# Mutating an antibody Fv against an ArsR-family regulator

The target is an ArsR-family DNA-binding transcriptional regulator from Acetoanaerobium noterae.

Target sequence: MDSNTPTSTVLKPDKYNHLSKVCKALSSPKRLLIIDLICDGPKPVEKIANRSGMTIANTSQHLQTLLEAKFVKFEKKGLYSIYRLSNPAVENILHNIQDL

Starting Fv, numbered sequentially along each chain: VH: QVQLQQSDAELVKPGASVKISCKASGYGSITLYIHWAKQKPEQGLEWIGYIVLGDGETKYNEKFKGKATLTADKSSSTAYMQLNSLTSEDSAVYFCKRGESPHWGQGTTLTVSS VL: DIQMTQSPASLSVSVGETVTITCRASENVGIDLAWYQQKQGKSPQLLVYATQVLQDGVPSRFSGSGSGTQYSLKINSLQSEDFGSYYCQHDKNLPWTFGGGTRLEIK

In silico complex, binder last:
Amino acid sequence: MDSNTPTSTVLKPDKYNHLSKVCKALSSPKRLLIIDLICDGPKPVEKIANRSGMTIANTSQHLQTLLEAKFVKFEKKGLYSIYRLSNPAVENILHNIQDL
Amino acid sequence: QVQLQQSDAELVKPGASVKISCKASGYGSITLYIHWAKQKPEQGLEWIGYIVLGDGETKYNEKFKGKATLTADKSSSTAYMQLNSLTSEDSAVYFCKRGESPHWGQGTTLTVSS
Amino acid sequence: DIQMTQSPASLSVSVGETVTITCRASENVGIDLAWYQQKQGKSPQLLVYATQVLQDGVPSRFSGSGSGTQYSLKINSLQSEDFGSYYCQHDKNLPWTFGGGTRLEIK
């Protein structure tokens, strides 16, 4: 019910909530590794776990974090969940960060 | 678009050495593995080994240790495979491949003939 | 090393027929089985990965199946562009190994 006119120059931190989640998703070496693995092409969870040296359960937790941050998406193909990059731009993020 | 461009076909004598190149272009993973495989006519492929372009890490199939040496030039994004002490058994098409992606080089035909 | 045994070595079939190519691994490779098509003088082209998942752009007439040590590639309603050689490959661990191949010829 607070519909008062705000000042025209005030920026609110809540506009950065999604960006904050994106940055938090990238703050893990394991999640960065997972993104890099998927840059080569879509993979089922078992393959990602194997290549990253993690358990399937731990891998799934990281993938959920990446999914919520919109770095990855998945589809079911038979018994497997196949994960891929949500957007080709995700690949560019890793390359740009690497250059900092 | 990811591409792998290999060097031209080679015709060499037994006992010589040859160096085959594989230049990577386009983007994919930042840890760029380049795998090498050998294919004799009408046969399946044999995995030779890999090199990581960024840091030079290698791994070899035991069958090719001493035969193949993998090197890389990070600045040109080029992997190299040197084959030593060539015999007719080394006559084959050699492919490079980017990581676990579907992208292969076009192949380099090596003919070892006296 | 895991050995991949592929059969048949060759097939001669007509357009519109259905073919099945089999691949046997010397030990369990689980999900880690791929199929490649290779045209004469060309690089291998990935058809199927993770045993049953079609690579993007591969027609739905191709299908992969299997588990453990026994795997199959099936091609329904064969088209003239399907002739060539087919190879299975495991990528469970290194070294990767490939089947000996199946040459598919159009009758």

All structures and binding effects described here are computed predictions, and none has been measured.

## Heavy-chain Ile30His and light-chain Ala50Trp

Heavy-chain Ile30His in CDR-H1 with light-chain Ala50Trp in CDR-L2 gives a large predicted loss against the starting design, which remains the incumbent. Ile30 lies against target Leu94, His95 and Gln98, and Ala50 against target Pro44. The variant cannot be placed reliably on the target, so neither mutation can be singled out.

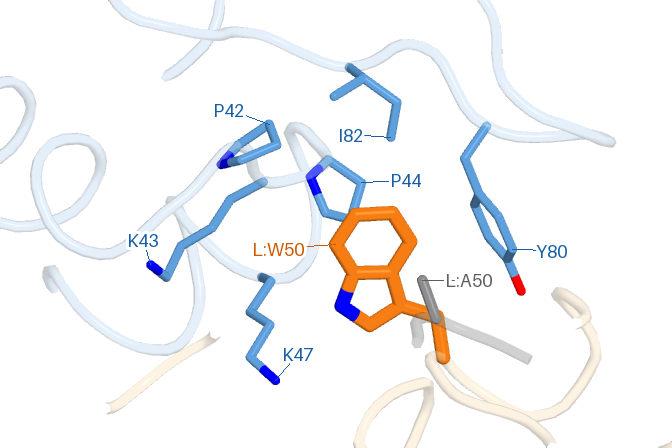
Light-chain Ala50Trp near target Pro44 and Lys47, with the old side chain gray, the new one orange and target residues blue. Only one of the repeated predictions is pictured each time, with dashes for its possible hydrogen bonds; the discussion ignores those that don't recur across predictions.

## Light-chain Asp32Trp

Light-chain Asp32Trp in CDR-L1 leaves predicted binding about the same and is not kept. A salt bridge to target Lys47 gives way to ring contacts with target Glu46, Lys47 and Asn50. The broader surface may compensate for the lost charge pair.

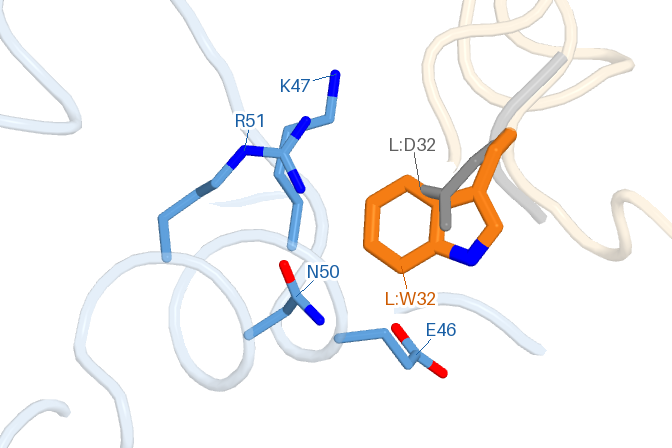
Light-chain Asp32Trp beside target Glu46, Lys47, Asn50 and Arg51.

## Heavy-chain Glu100Asn

Heavy-chain Glu100Asn in CDR-H3 is predicted to be neutral, so glutamate stays. Asparagine still touches target Lys43 but gives up the salt bridge to target Arg51 and a backbone hydrogen bond to target Asp40. New light-chain contacts may offset this.

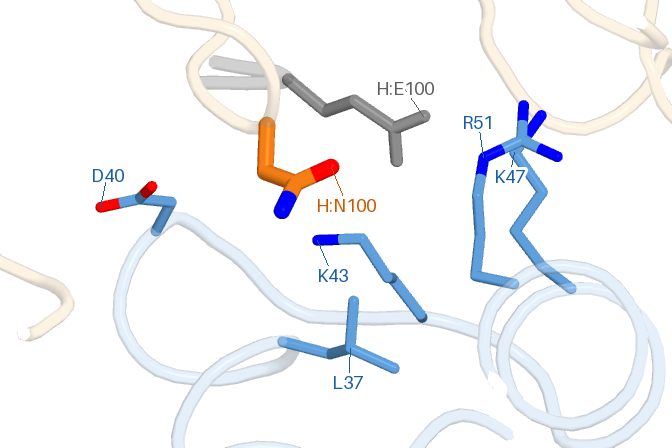
Heavy-chain Glu100Asn near target Asp40, Lys43 and Arg51.

## Heavy-chain Ile30Phe and Thr31Ile

Together, heavy-chain Ile30Phe and Thr31Ile make little predicted difference, and the incumbent stands. Phenylalanine retains contact with target Leu94 and Gln98, while position 31 loses its side-chain hydrogen bond to target Asp36. Both positions keep their backbone bonds to Asp36, which may explain the tolerance.

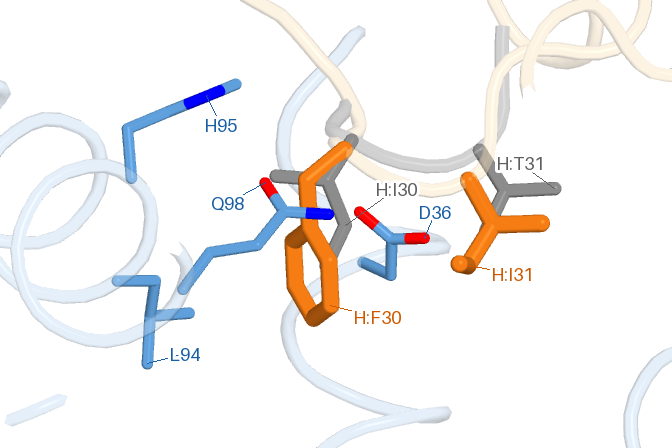
Heavy-chain Ile30Phe and Thr31Ile with target Asp36, Leu94, His95 and Gln98.

## Light-chain Tyr49Ser

The framework mutation light-chain Tyr49Ser has no clear predicted effect and is dropped. Tyrosine rests against target Pro42, which the small serine scarcely reaches. That ring contact appears dispensable.

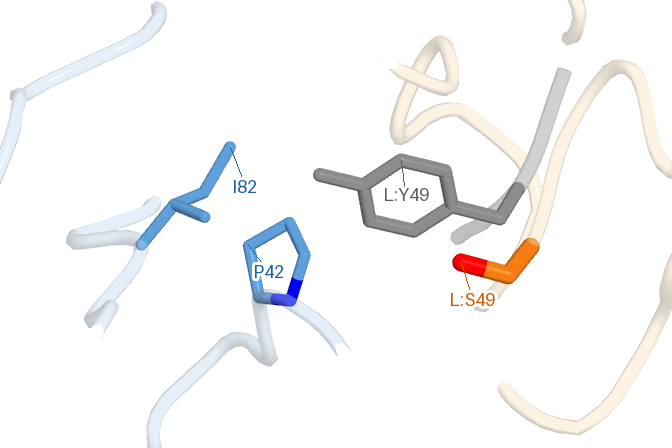
Light-chain Tyr49Ser near target Pro42 and Ile82.

## Light-chain Leu54Glu

Predicted binding holds level with light-chain Leu54Glu in CDR-L2, so leucine stays. Leucine has no consistent target contact, and glutamate bonds to target Lys77 only through its own backbone, leaving the new charge without a target partner.

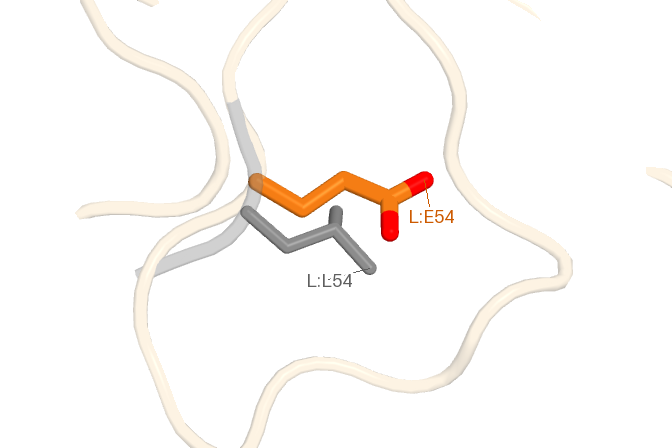
Light-chain Leu54Glu, with no target residue near enough to show.

## Heavy-chain Gly28Glu and Arg98Tyr

Heavy-chain Gly28Glu in CDR-H1 with Arg98Tyr in CDR-H3 is predicted to change little, and neither is kept. Position 28 retains its backbone bond to target His95 but loses that to target Glu91, which now touches a like charge. Tyrosine contacts target Asp40 without arginine's salt bridge. The contacts do not explain why these apparent penalties are tolerated.

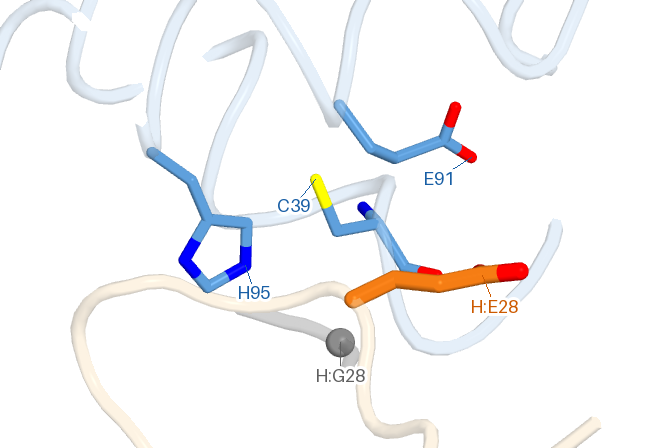
Heavy-chain Gly28Glu beside target Cys39, Glu91 and His95.

## Light-chain Tyr49Leu

Light-chain Tyr49Leu is predicted to improve binding, and this variant becomes the incumbent. Contact shifts from target Pro42 to Lys43. Nearby, light-chain Ile31, Asp32 and Ala50 gain contacts with target Glu46, Asn50 and Lys47, respectively. Since serine brings no benefit, removing the ring seems insufficient; a medium-sized aliphatic side chain may help the neighboring loops settle.

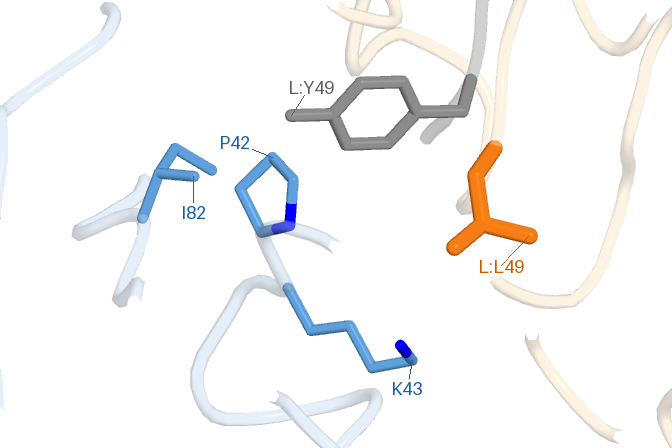
Light-chain Tyr49Leu with target Pro42, Lys43 and Ile82.

## Light-chain Asp91Glu

Light-chain Asp91Glu in CDR-L3 brings a predicted loss and is discarded. In the incumbent, aspartate forms salt bridges with target Lys47 and Arg51, whereas glutamate pairs only with Lys47. Light-chain Leu49 and Ala50 also lose contacts. The charge is unchanged, so the extra methylene probably spoils the geometry.

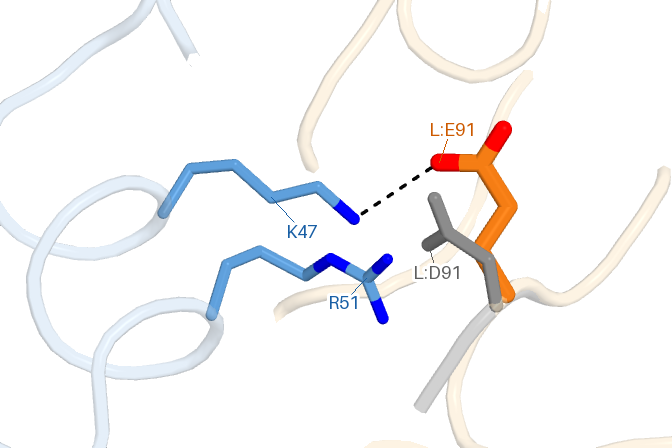
Light-chain Asp91Glu beside target Lys47 and Arg51.

## Heavy-chain Tyr27Lys and Gly99Asn

Heavy-chain Tyr27Lys in CDR-H1 and Gly99Asn in CDR-H3 yield a predicted gain, and both join the incumbent. Lysine preserves contact with target His95 and adds a hydrogen bond to target Asn92. Asparagine hydrogen-bonds to target Asp40, where glycine has no lasting contact. Either new polar link, or both, could be responsible.

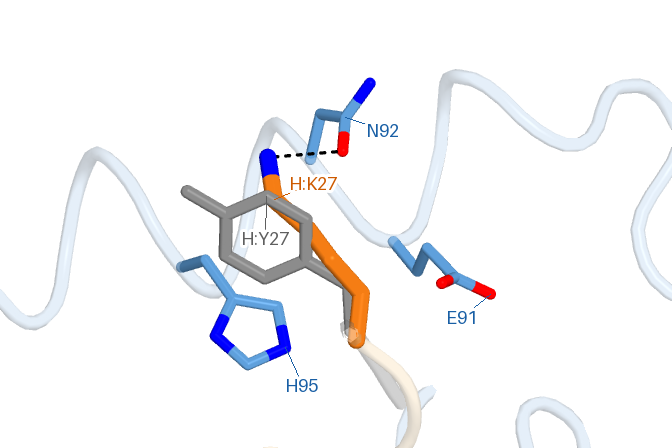
Heavy-chain Tyr27Lys near target Glu91, Asn92 and His95.

## Heavy-chain Lys27Asp and Thr31Tyr

Heavy-chain Lys27Asp with Thr31Tyr is predicted to impair binding, so the incumbent stands. The short aspartate loses the bond to target Asn92 and only grazes target His95 and the like-charged Glu91. Tyrosine keeps the backbone bond to target Asp36. This points toward position 27, although the pairing cannot establish it.

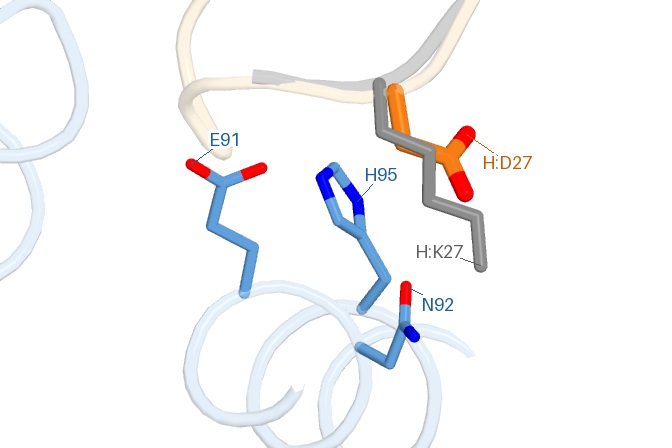
Heavy-chain Lys27Asp near target Glu91, Asn92 and His95.

## Light-chain Asp32Gln and Asp91Glu

Combining light-chain Asp32Gln and Asp91Glu produces a predicted loss, and neither is kept. Neutral glutamine touches target Asn50 but forfeits the hydrogen bond to it and the salt bridge to target Lys47. Position 91 still pairs with Lys47. Because Asp91Glu is unfavorable alone, glutamine's share is uncertain.

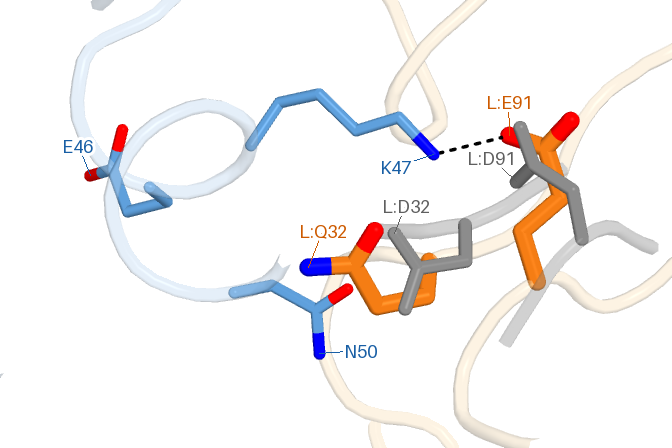
Light-chain Asp32Gln and Asp91Glu with target Glu46, Lys47 and Asn50.

## Heavy-chain Thr31Arg

Heavy-chain Thr31Arg leaves predicted binding essentially unchanged, and threonine stays. The backbone bond to target Asp36 persists, as it does with isoleucine and tyrosine, suggesting that this position works mainly through its backbone.

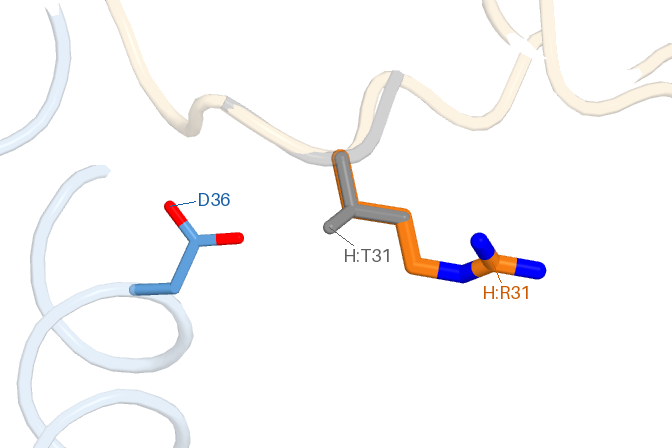
Heavy-chain Thr31Arg beside target Asp36.

## Heavy-chain Ser29Ile and Ile30His

With heavy-chain Ser29Ile and Ile30His comes a predicted loss, and the incumbent holds. Isoleucine lacks serine's hydroxyl, and the hydrogen bond to target Asp40 disappears. Histidine leaves target Leu94, His95 and Gln98, touching target Asp36 without the former backbone bond. Both variants containing Ile30His fare worse, hinting that this site prefers a hydrophobic residue, but neither isolates the mutation.

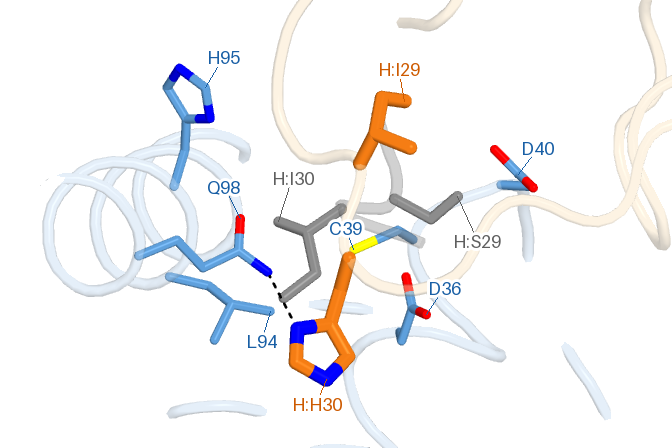
Heavy-chain Ser29Ile and Ile30His with target Asp36, Asp40, Leu94, His95 and Gln98.

## Light-chain Leu49Phe and Ala50Val

Light-chain Leu49Phe and Ala50Val together are predicted to impair binding and are dropped. Phenylalanine trades target Lys43 for Pro42, resembling the original tyrosine. Valine keeps target Pro44 but loses Lys47. Added bulk at either position may undo the fit obtained with leucine.

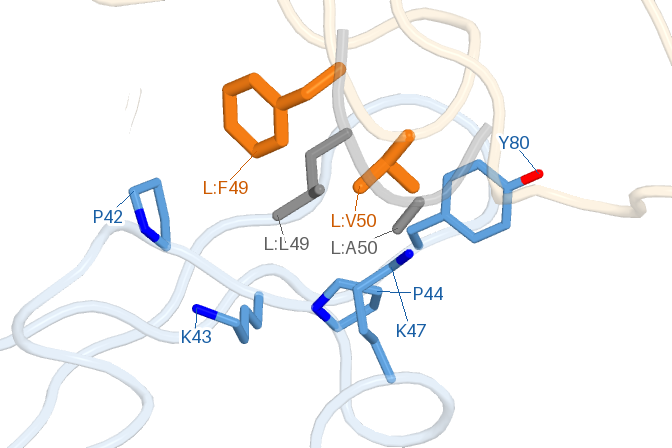
Light-chain Leu49Phe and Ala50Val near target Pro42, Lys43, Pro44 and Lys47.

## Heavy-chain Ser101Gly and light-chain Asp32Glu

Heavy-chain Ser101Gly in CDR-H3 with light-chain Asp32Glu gives a predicted gain, and both are kept. Glycine largely relinquishes serine's contact with target Asp40. Glutamate retains the bonds to target Lys47 and Asn50 and adds a salt bridge to target Arg51, while heavy-chain Glu100 gains one to Lys47. Longer reach at position 32 is a plausible cause, though glycine's flexibility may contribute.

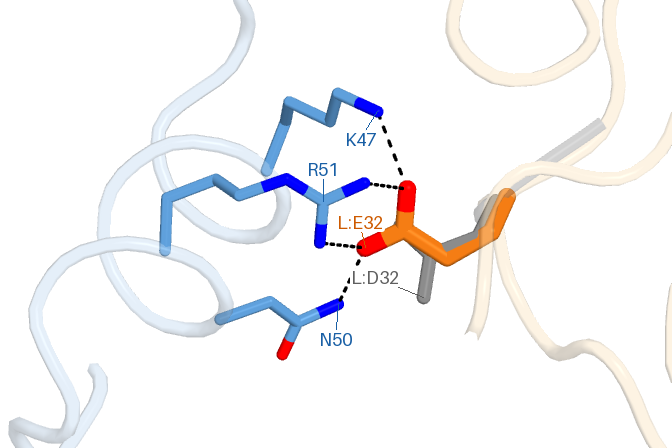
Light-chain Asp32Glu beside target Lys47, Asn50 and Arg51.

## The resulting design and what the predictions favor

The best design carries heavy-chain Tyr27Lys, Gly99Asn and Ser101Gly with light-chain Asp32Glu and Tyr49Leu. It shows a large predicted gain over the start, with a confidently modelled interface.

Final sequence: VH: QVQLQQSDAELVKPGASVKISCKASGKGSITLYIHWAKQKPEQGLEWIGYIVLGDGETKYNEKFKGKATLTADKSSSTAYMQLNSLTSEDSAVYFCKRNEGPHWGQGTTLTVSS VL: DIQMTQSPASLSVSVGETVTITCRASENVGIELAWYQQKQGKSPQLLVLATQVLQDGVPSRFSGSGSGTQYSLKINSLQSEDFGSYYCQHDKNLPWTFGGGTRLEIK

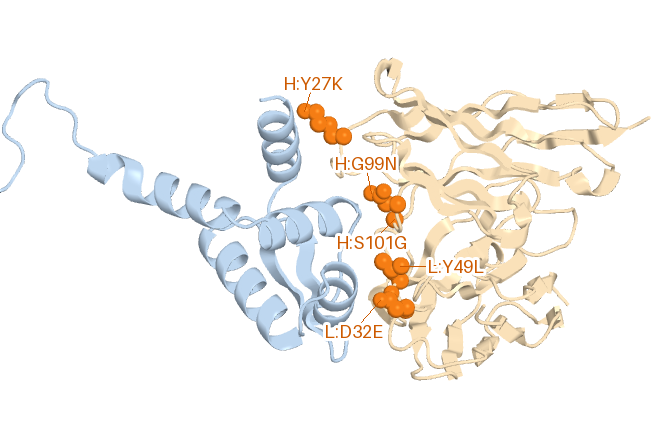
The final complex, with the target pale blue, the binder pale orange and side chains that differ from the start as orange spheres.

The predictions favor acidic side chains around target Lys47 and Arg51, supplied by light-chain Glu32 and Asp91 and heavy-chain Glu100. Length matters at light-chain 91, where aspartate beats glutamate, while the charges at light-chain 32 and heavy-chain 100 can each be exchanged for other contacts in the starting design. Light-chain Asp56 pairs separately with target Arg84.

In CDR-H1, the favored arrangement has backbone bonds from heavy-chain Gly28 to target Glu91 and His95, and from heavy-chain 30 and 31 to target Asp36. Position 30 accepts hydrophobic isoleucine or phenylalanine against target Leu94, and position 31 tolerates varied side chains. Heavy-chain Lys27 and Asn99 are favored as a pair. Along target Pro42 to Lys47, the preferred light-chain residues are aliphatic Leu49 and small Ala50. Neither Asn99 nor Leu49 keeps a steady contact in the final model, so their roles may be indirect.

The predictions argue directly against light-chain Asp91Glu. From paired mutations only, they also discourage extra bulk at light-chain 49 and 50, and aspartate, isoleucine and histidine at heavy-chain 27, 29 and 30, respectively.